Nanobody design against a Streptantibioticus DUF4913 domain-containing protein

Target sequence: MEPAESVETVYPDLPTWVEEHLAKLVQRRLGGSLTWCTQWYRHAEAVSRLNAMWQEWEAAVAEATMSNWWLYHCDPHLNVLMSKDAGPFMACKPGDHRTLEPLPVAESDARLWLGSAFSNPAGD

Starting nanobody (VHH): EVQLVESGGGLVQAGESLRLSCAASGSLSIVLEWGWYRQPPGKQREGVAAIYLFGSTRYAESVKGRFAISKANAKNTVYLQMNSLRPEDTAVYYCKVIGLGRRYWGQGTQVTVSS

Modelled complex:
Amino acid sequence: MEPAESVETVYPDLPTWVEEHLAKLVQRRLGGSLTWCTQWYRHAEAVSRLNAMWQEWEAAVAEATMSNWWLYHCDPHLNVLMSKDAGPFMACKPGDHRTLEPLPVAESDARLWLGSAFSNPAGD
Amino acid sequence: EVQLVESGGGLVQAGESLRLSCAASGSLSIVLEWGWYRQPPGKQREGVAAIYLFGSTRYAESVKGRFAISKANAKNTVYLQMNSLRPEDTAVYYCKVIGLGRRYWGQGTQVTVSS
Repeated sequence: MEPAESVETVYPDLPTWVEEHLAKLVQRRLGGSLTWCTQWYRHAEAVSRLNAMWQEWEAAVAEATMSNWWLYHCDPHLNVLMSKDAGPFMACKPGDHRTLEPLPVAESDARLWLGSAFSNPAGD
Repeated sequence: EVQLVESGGGLVQAGESLRLSCAASGSLSIVLEWGWYRQPPGKQREGVAAIYLFGSTRYAESVKGRFAISKANAKNTVYLQMNSLRPEDTAVYYCKVIGLGRRYWGQGTQVTVSS
């Protein structure tokens, strides 16, 4: 019997892991200070954070480092995601997704990217 | 140490059914995935079915609707019910377990489906 490949994942993709593992693993009272969005996949920040959590979860399974996953990957990201006060889901209601405004930005001054502030200090 | 013991293989005619079992001996703490794989004659080993920690299942397209994976957690056992068997299902069937930091394979059981 050949050994299993080191790159084989338990779940095939992010939506599968969220729906079939994470959502069943995390059983917390919603309301008050905690919220969640059933359409999490419509929040760019949530997708990025949950994908990072999933990739680290797969590594933790392979390495038997699940406590590190909880402490350094799951808890920090969930604390942000589920915060009703400040998280990306704060404007969502059960079954009612709401998108928050992107960060406001102005077009950057191109001279800053070509000027000495971003040059190699030894060369200027 | 954990050993996986498959049973239930054999010779059957097309259209018949078989039920495979895979029992884990030894101490398993958490099983993230029970899987069935098969290696047809002259082909690479391929996935057949999987059942995950919280009960969701996956199937190869070639067996969908005909095969059913299930588990009995209290017995540390996974099953594969194989219905409407075809000659193309002829293979050595392997049980696989993914736990934390470890992967286990069974020795395999031969399933032969004659036309």

The site combines a loop stretch of the target (V7 through D13) with helical residues T16, E20, H21, K24 and L25, and a patch around W57, V61, A62, A64 and M66. Numbering runs sequentially along each chain, without an antibody scheme, and every swap is in the binder. All structures and binding effects here come from computation, with nothing measured in the lab. The starting nanobody, the first lead, has no reliable modelled pose.

Round 1. L32K+E33K+S56G ranks far higher than the start and becomes the current lead. The binder now settles into a definite position. In CDR1, K32 rests against target V10, W57 and V61, while K33 forms a salt bridge with target E8, hydrogen bonds to the backbone of T9 and V10, and leans on V10. G56, in CDR2, only grazes target E20 and K24. Reversing the charge next to E8 is a plausible reason, though the three swaps share the credit.

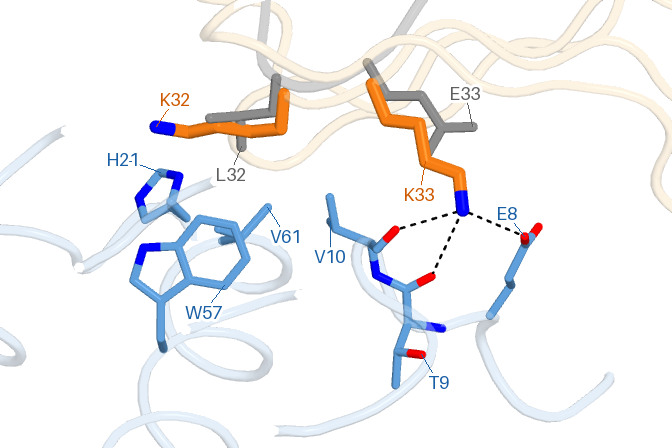
L32K and E33K near target E8, T9, V10, W57 and V61, with old side chains gray, new ones orange and target residues blue. Dashes in these pictures mark polar contacts in a single prediction; the text goes by what most predictions agree on, which may be fewer bonds.

Round 2. With K32L+K33R+L53E, predicted affinity rises, and this variant takes over as the current lead. Binder R33 keeps the lysine's interactions with target E8, T9 and V10, and its broad guanidinium group may serve them better. L32 stays on target W57 and V61 but leaves V10. CDR2 position 53 hardly meets target Y11 and H21, before or after. The contacts don't single out a cause.

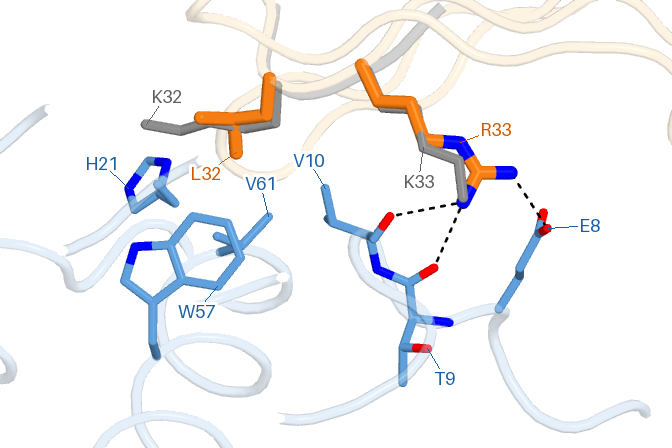
K33R and K32L beside target E8, T9, V10, W57 and V61.

Round 3. Y52D+G56L+I98L underperforms badly in silico. No dependable pose remains. In the current lead, CDR2 residue Y52 lies against target Y11 and T16, and CDR3 residue I98 against target V10. Aspartate replaces an aromatic surface with a charge, and leucine at 56 may crowd target E20 and K24, but any of the swaps could be responsible.

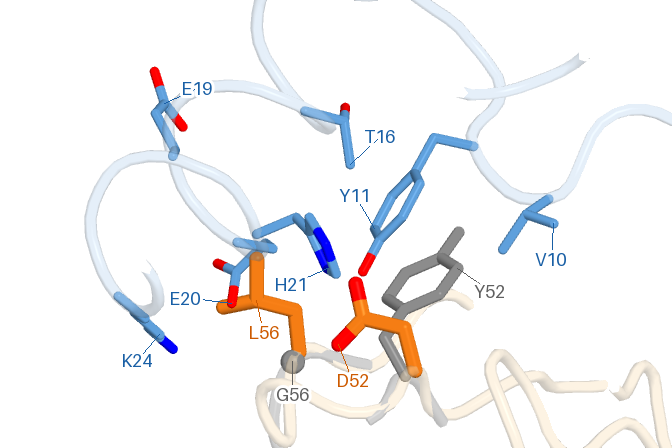
Y52D and G56L laid onto the earlier design's pose, near target Y11, T16, E20 and K24.

Round 4. The modelled interaction gets much weaker with L32V+Y52S+G99D. Binder S52 still reaches target Y11 but loses T16, as one might expect when a ring shrinks to a small hydroxyl side chain. V32 touches target V10 as well as W57 and V61. D99, like the glycine before it in CDR3, only skims target V61, yet it brings a charge near that nonpolar residue.

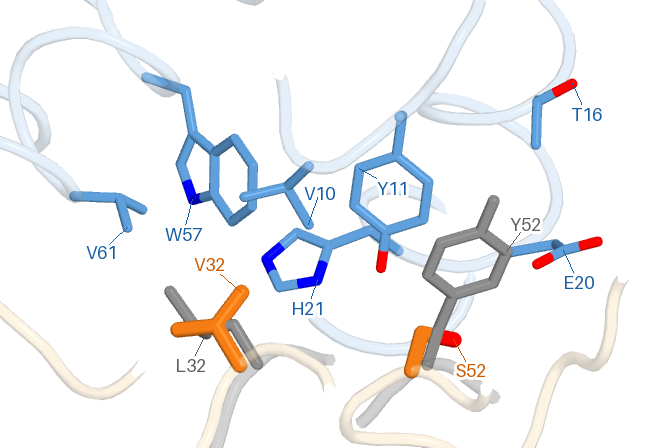
L32V and Y52S with target V10, Y11, T16, W57 and V61.

Round 5. L32V alone ranks about level with the current lead, which stays. The valine keeps target W57 and V61 and adds V10, with no net benefit. That points to Y52S, G99D or their combination as the trouble in round 4.

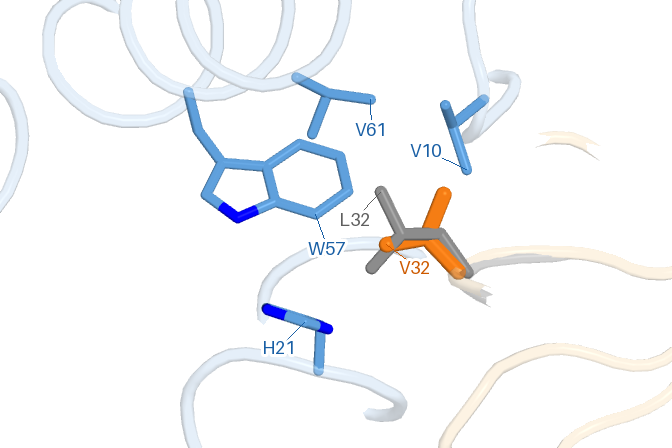
L32V among target V10, H21, W57 and V61.

Round 6. Predicted affinity falls sharply for L32V+R33F+F54H. Binder F33 still covers target V10, but a phenyl ring can supply neither the salt bridge to E8 nor the hydrogen bonds to the target backbone. In CDR2, F54 lies across target H21, K24 and L25, whereas the smaller, more polar H54 loses L25. Since L32V is neutral alone, the other two swaps are the suspects.

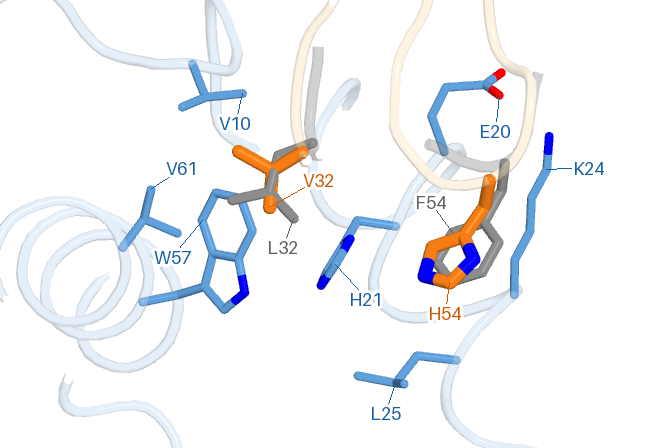
F54H and L32V near target H21, K24, L25, W57 and V61.

Round 7. L32W+K96H+I98V ranks far lower. Binder W32 extends its reach to target V10, H21 and M66, but CDR3 gives up a lot. K96 has a salt bridge to target E8 that the shorter, mostly neutral histidine does not replace, V98 pulls back from target V10, and binder L100 comes off target V61. Broader contact at 32 apparently cannot cover those losses, and the bulky ring may contribute to them.

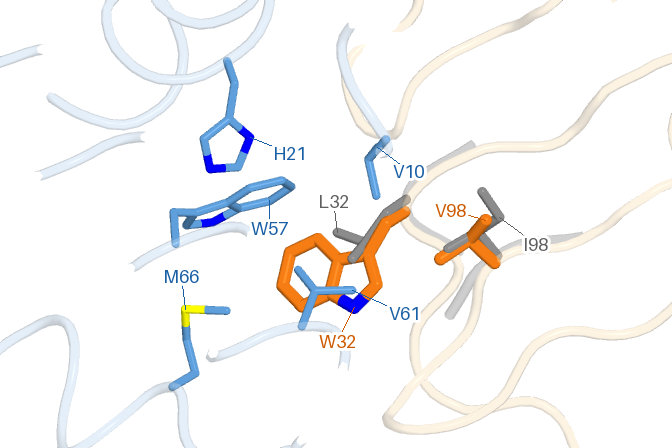
L32W and I98V with target V10, H21, W57, V61 and M66.

Round 8. L32I+R33Y+F54L weakens the modelled interaction. Binder I32 sits on target V10, W57 and V61, and L54 preserves the phenylalanine's contacts with target H21, K24 and L25. Y33 keeps only the packing on target V10, losing the arginine's polar bonds. Binder framework residue Y37 also loses its hydrogen bond to target E8, and L100 leaves V61. The disturbance around E8 looks like the main cost.

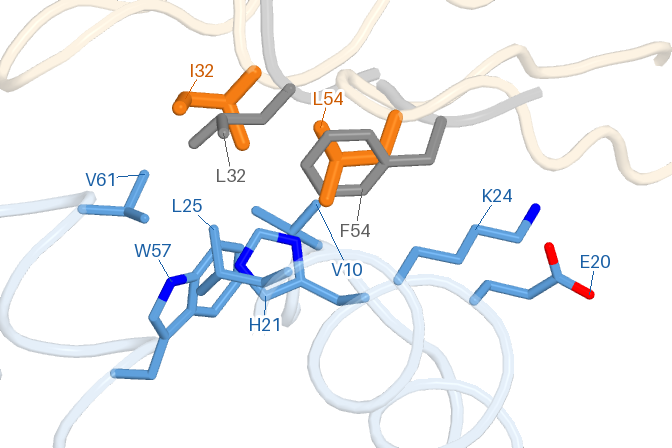
F54L and L32I near target V10, H21, K24, L25, W57 and V61.

Round 9. G101F alone sends the design far down the ranking. In the current lead, this CDR3 glycine makes a backbone-to-backbone hydrogen bond with target V61. With phenylalanine, the binder has no convincing placement at all. A large ring probably cannot fit where the two main chains come so close.

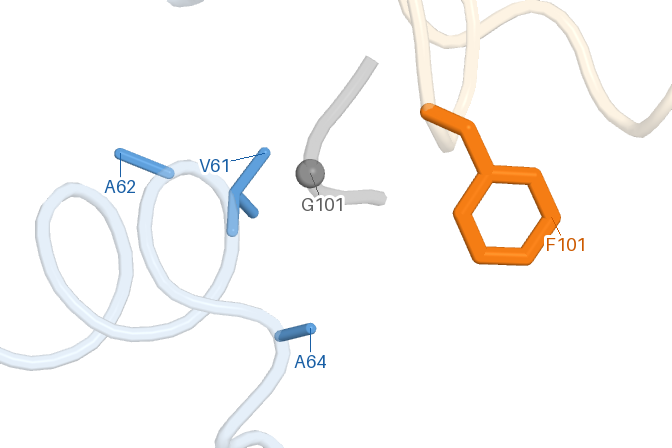
G101F beside target V61, A62 and A64.

Round 10. For Y52W+F54Y+R103A, predicted affinity drops steeply. CDR2 looks well engaged: W52 keeps target Y11 and T16, adds V10 and P12, and hydrogen bonds to the V10 backbone, while Y54 holds the same partners as F54. Binder L32 also picks up target V10. In CDR3, however, alanine removes R103's packing on target V7 and its hydrogen bond to the E8 backbone. That is the visible loss, though the larger rings could carry costs too.

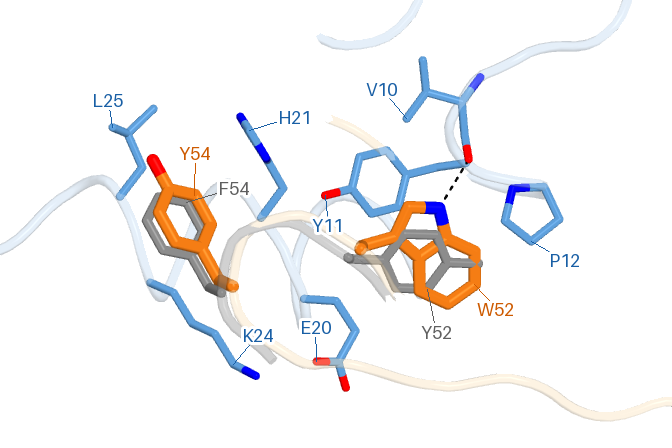
Y52W and F54Y against target V10, Y11, P12, H21, K24 and L25.

Round 11. L32Y+F54L+G99A performs much like the current lead in silico and does not replace it. Binder Y32 adds target V10 and H21 to W57 and V61, L54 again covers target H21, K24 and L25, and A99 stays at the fringe of target V61. Unless effects cancel, leucine is acceptable at 54, which makes R33Y the likelier culprit in round 8.

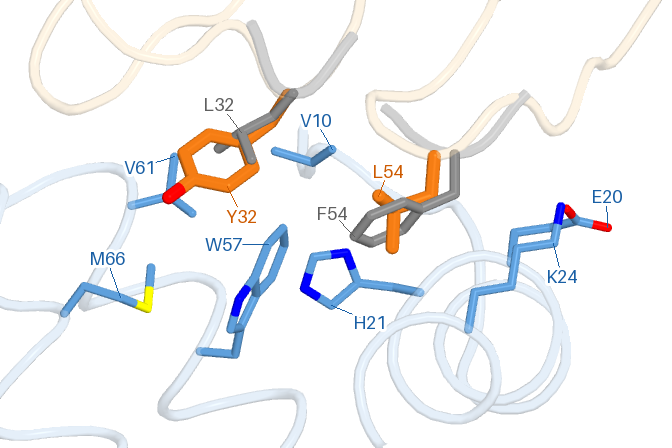
L32Y and F54L near target V10, H21, K24, W57 and V61.

Round 12. R33S by itself makes the modelled interaction far weaker. Serine loses the salt bridge to target E8 and the hydrogen bonds to the T9 and V10 backbone, and scarcely reaches V10. This isolates binder position 33 as a key anchor. Together with the aromatic variants, it suggests that both length and positive charge matter here.

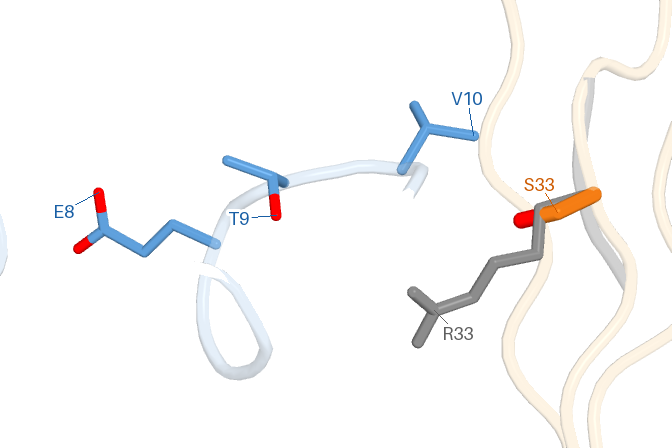
R33S next to target E8, T9 and V10.

Round 13. I98Y ranks lower. The tyrosine trades isoleucine's packing on target V10 for a hydrogen bond and packing with target E8. Meanwhile binder R33 loses its E8 salt bridge and its bond to the T9 backbone, and Y37 loses E8 too. New contacts appear (binder L32 with target V10, Y52 with target E20, and an R58 salt bridge with target E19), but they don't compensate. The ring seems to displace better partners from E8.

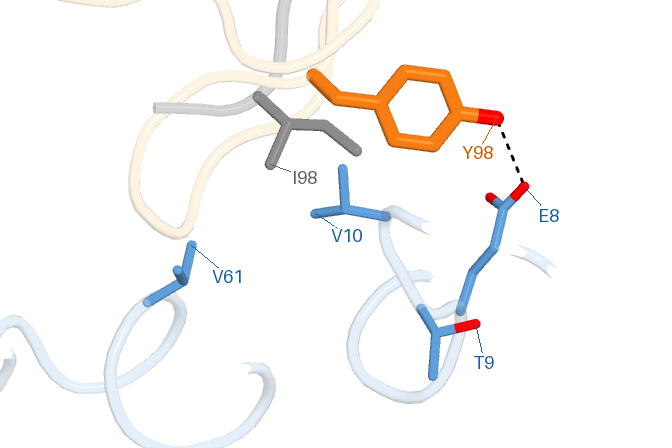
I98Y with target E8, T9, V10 and V61.

Round 14. Y52I+F54E+R103I underperforms by a wide margin in silico, and the pose is no longer trustworthy. Three contact points change at once: binder Y52 on target Y11 and T16, F54 on target H21, K24 and L25, and R103 on target V7 and E8. Glutamate might seem a match for K24, but it sacrifices nonpolar packing and lands near target E20. The blame cannot be divided.

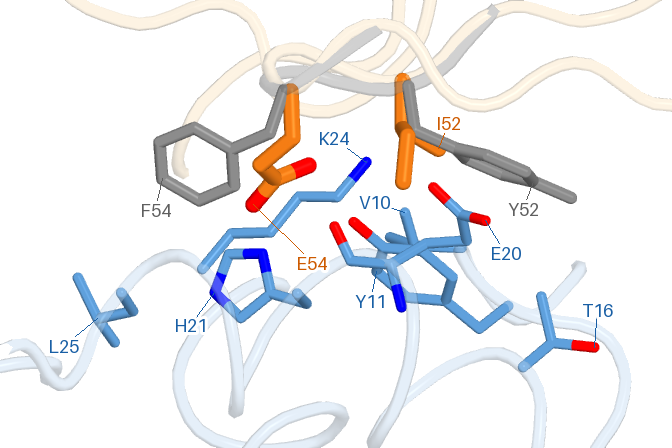
F54E and Y52I laid onto the earlier design's pose, near target Y11, T16, E20, H21, K24 and L25.

Round 15. L32P+R58Q+G101E brings a large fall in predicted affinity. Binder P32 touches target V10 but abandons W57 and V61, and proline may also distort CDR1. In CDR2, Q58 keeps arginine's hydrogen bond to target T16 but loses P12. E101 retains the backbone bond to target V61 and adds contact with A64, while binder L100 slips off V61. So that bond does not require glycine, and the lost nonpolar packing may explain the decline.

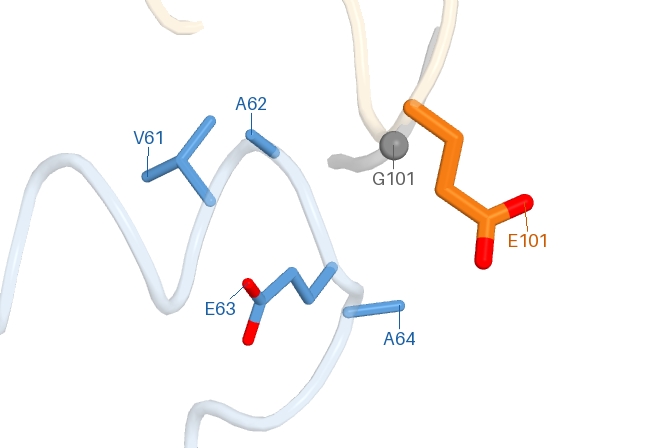
G101E beside target V61, A62, E63 and A64.

Round 16. L32K alone strengthens the modelled interaction and gives a new current lead. Lysine's long hydrocarbon stem can lie along target V10, W57 and V61, and binder L100 gains contact with target M66. Valine touches the same three residues without benefit, so the advantage may come from lysine's reach or its charge on an acidic target. This also undoes a round 2 swap, suggesting that the gain there came from K33R, L53E or both.

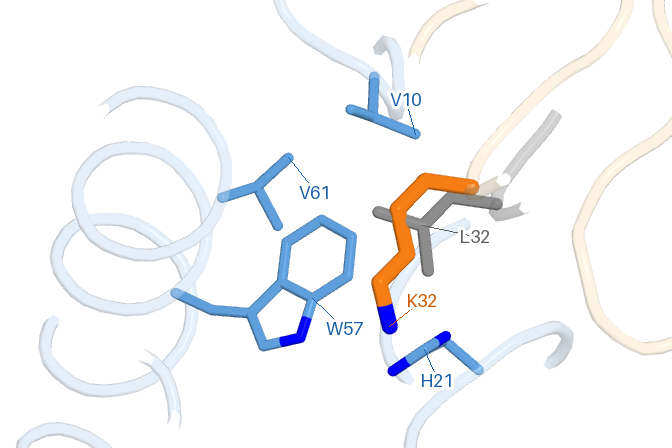
L32K among target V10, H21, W57 and V61.

Round 17. Predicted affinity falls with G99S+L100E+G101S. Binder S99 remains marginal to target V61, and S101 keeps the backbone hydrogen bond to it. The clear change is at 100, where leucine rests on target M66 but glutamate merely brushes V61, A64 and M66. A carboxylate is a poor match for that nonpolar patch, making it the likeliest cause.

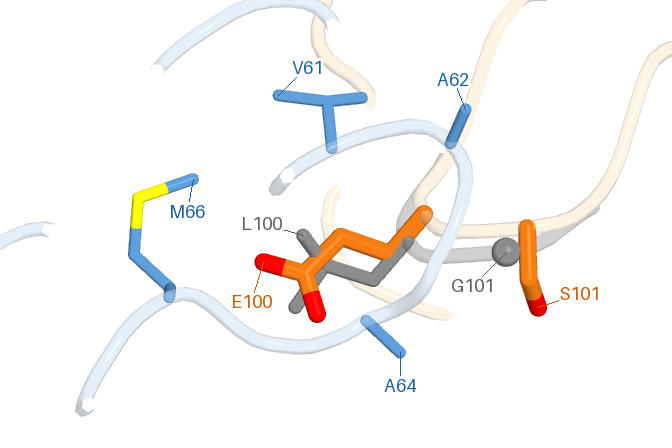
L100E and G101S near target V61, A62, A64 and M66.

Round 18. G99T leaves the ranking essentially unchanged, so the current lead stands. Threonine, like glycine, makes only glancing contact with target V61. Binder position 99 seems to accept a small neutral side chain without gaining from it.

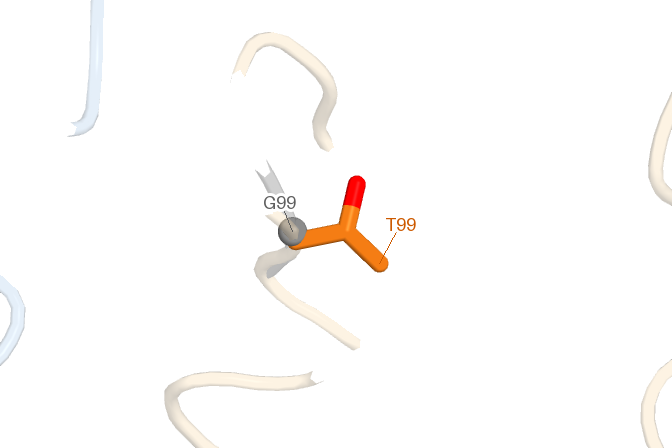
G99T, with no target residue close enough to be drawn.

The best design overall is the round 16 variant, which carries L32K+E33R+L53E+S56G relative to the start. It ranks far higher than the starting nanobody, and its predicted interface is moderately confident.

Final sequence: EVQLVESGGGLVQAGESLRLSCAASGSLSIVKRWGWYRQPPGKQREGVAAIYEFGGTRYAESVKGRFAISKANAKNTVYLQMNSLRPEDTAVYYCKVIGLGRRYWGQGTQVTVSS

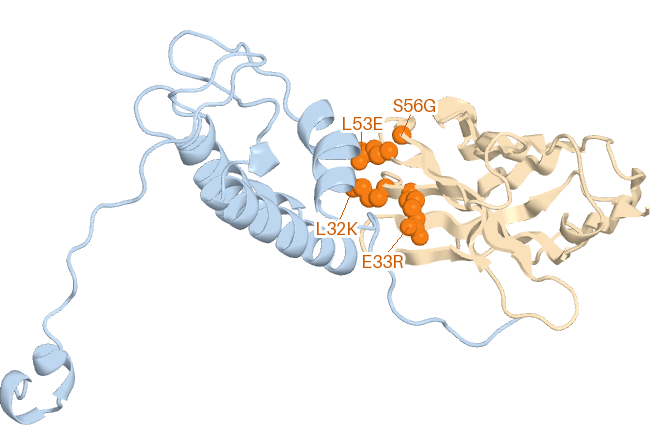
The whole final complex, with the target pale blue, the binder pale orange and side chains that differ from the start as orange spheres.

What the predictions favor against this target is, first, a polar network around target E8. Binder R33 and K96 form salt bridges to it, Y37 adds a hydrogen bond, and R103 bonds to its backbone while resting on target V7. Position 33 has the strongest evidence: it wants a long, positive side chain that also reaches the T9 and V10 backbone.

Around that network, the models favor well-fitted nonpolar contact: binder I98 on target V10, Y52 on V10, Y11 and T16, R58 on P12, F54 (or perhaps leucine) on H21, K24 and L25, and L100 on M66. Position 32, facing target V10, W57 and V61, tolerates some variety but does best with lysine. Glycine at 101 suits the close backbone pairing with target V61.

Avoid shortening or neutralizing binder R33, crowding target E8 with a ring at 98, or putting a large aromatic at 101. Acidic residues at 52, 54 and 99 through 101, and proline at 32, also look unfavorable, although they appear only in combined swaps. Extra contacts do not improve the predictions when they come at the expense of the E8 network.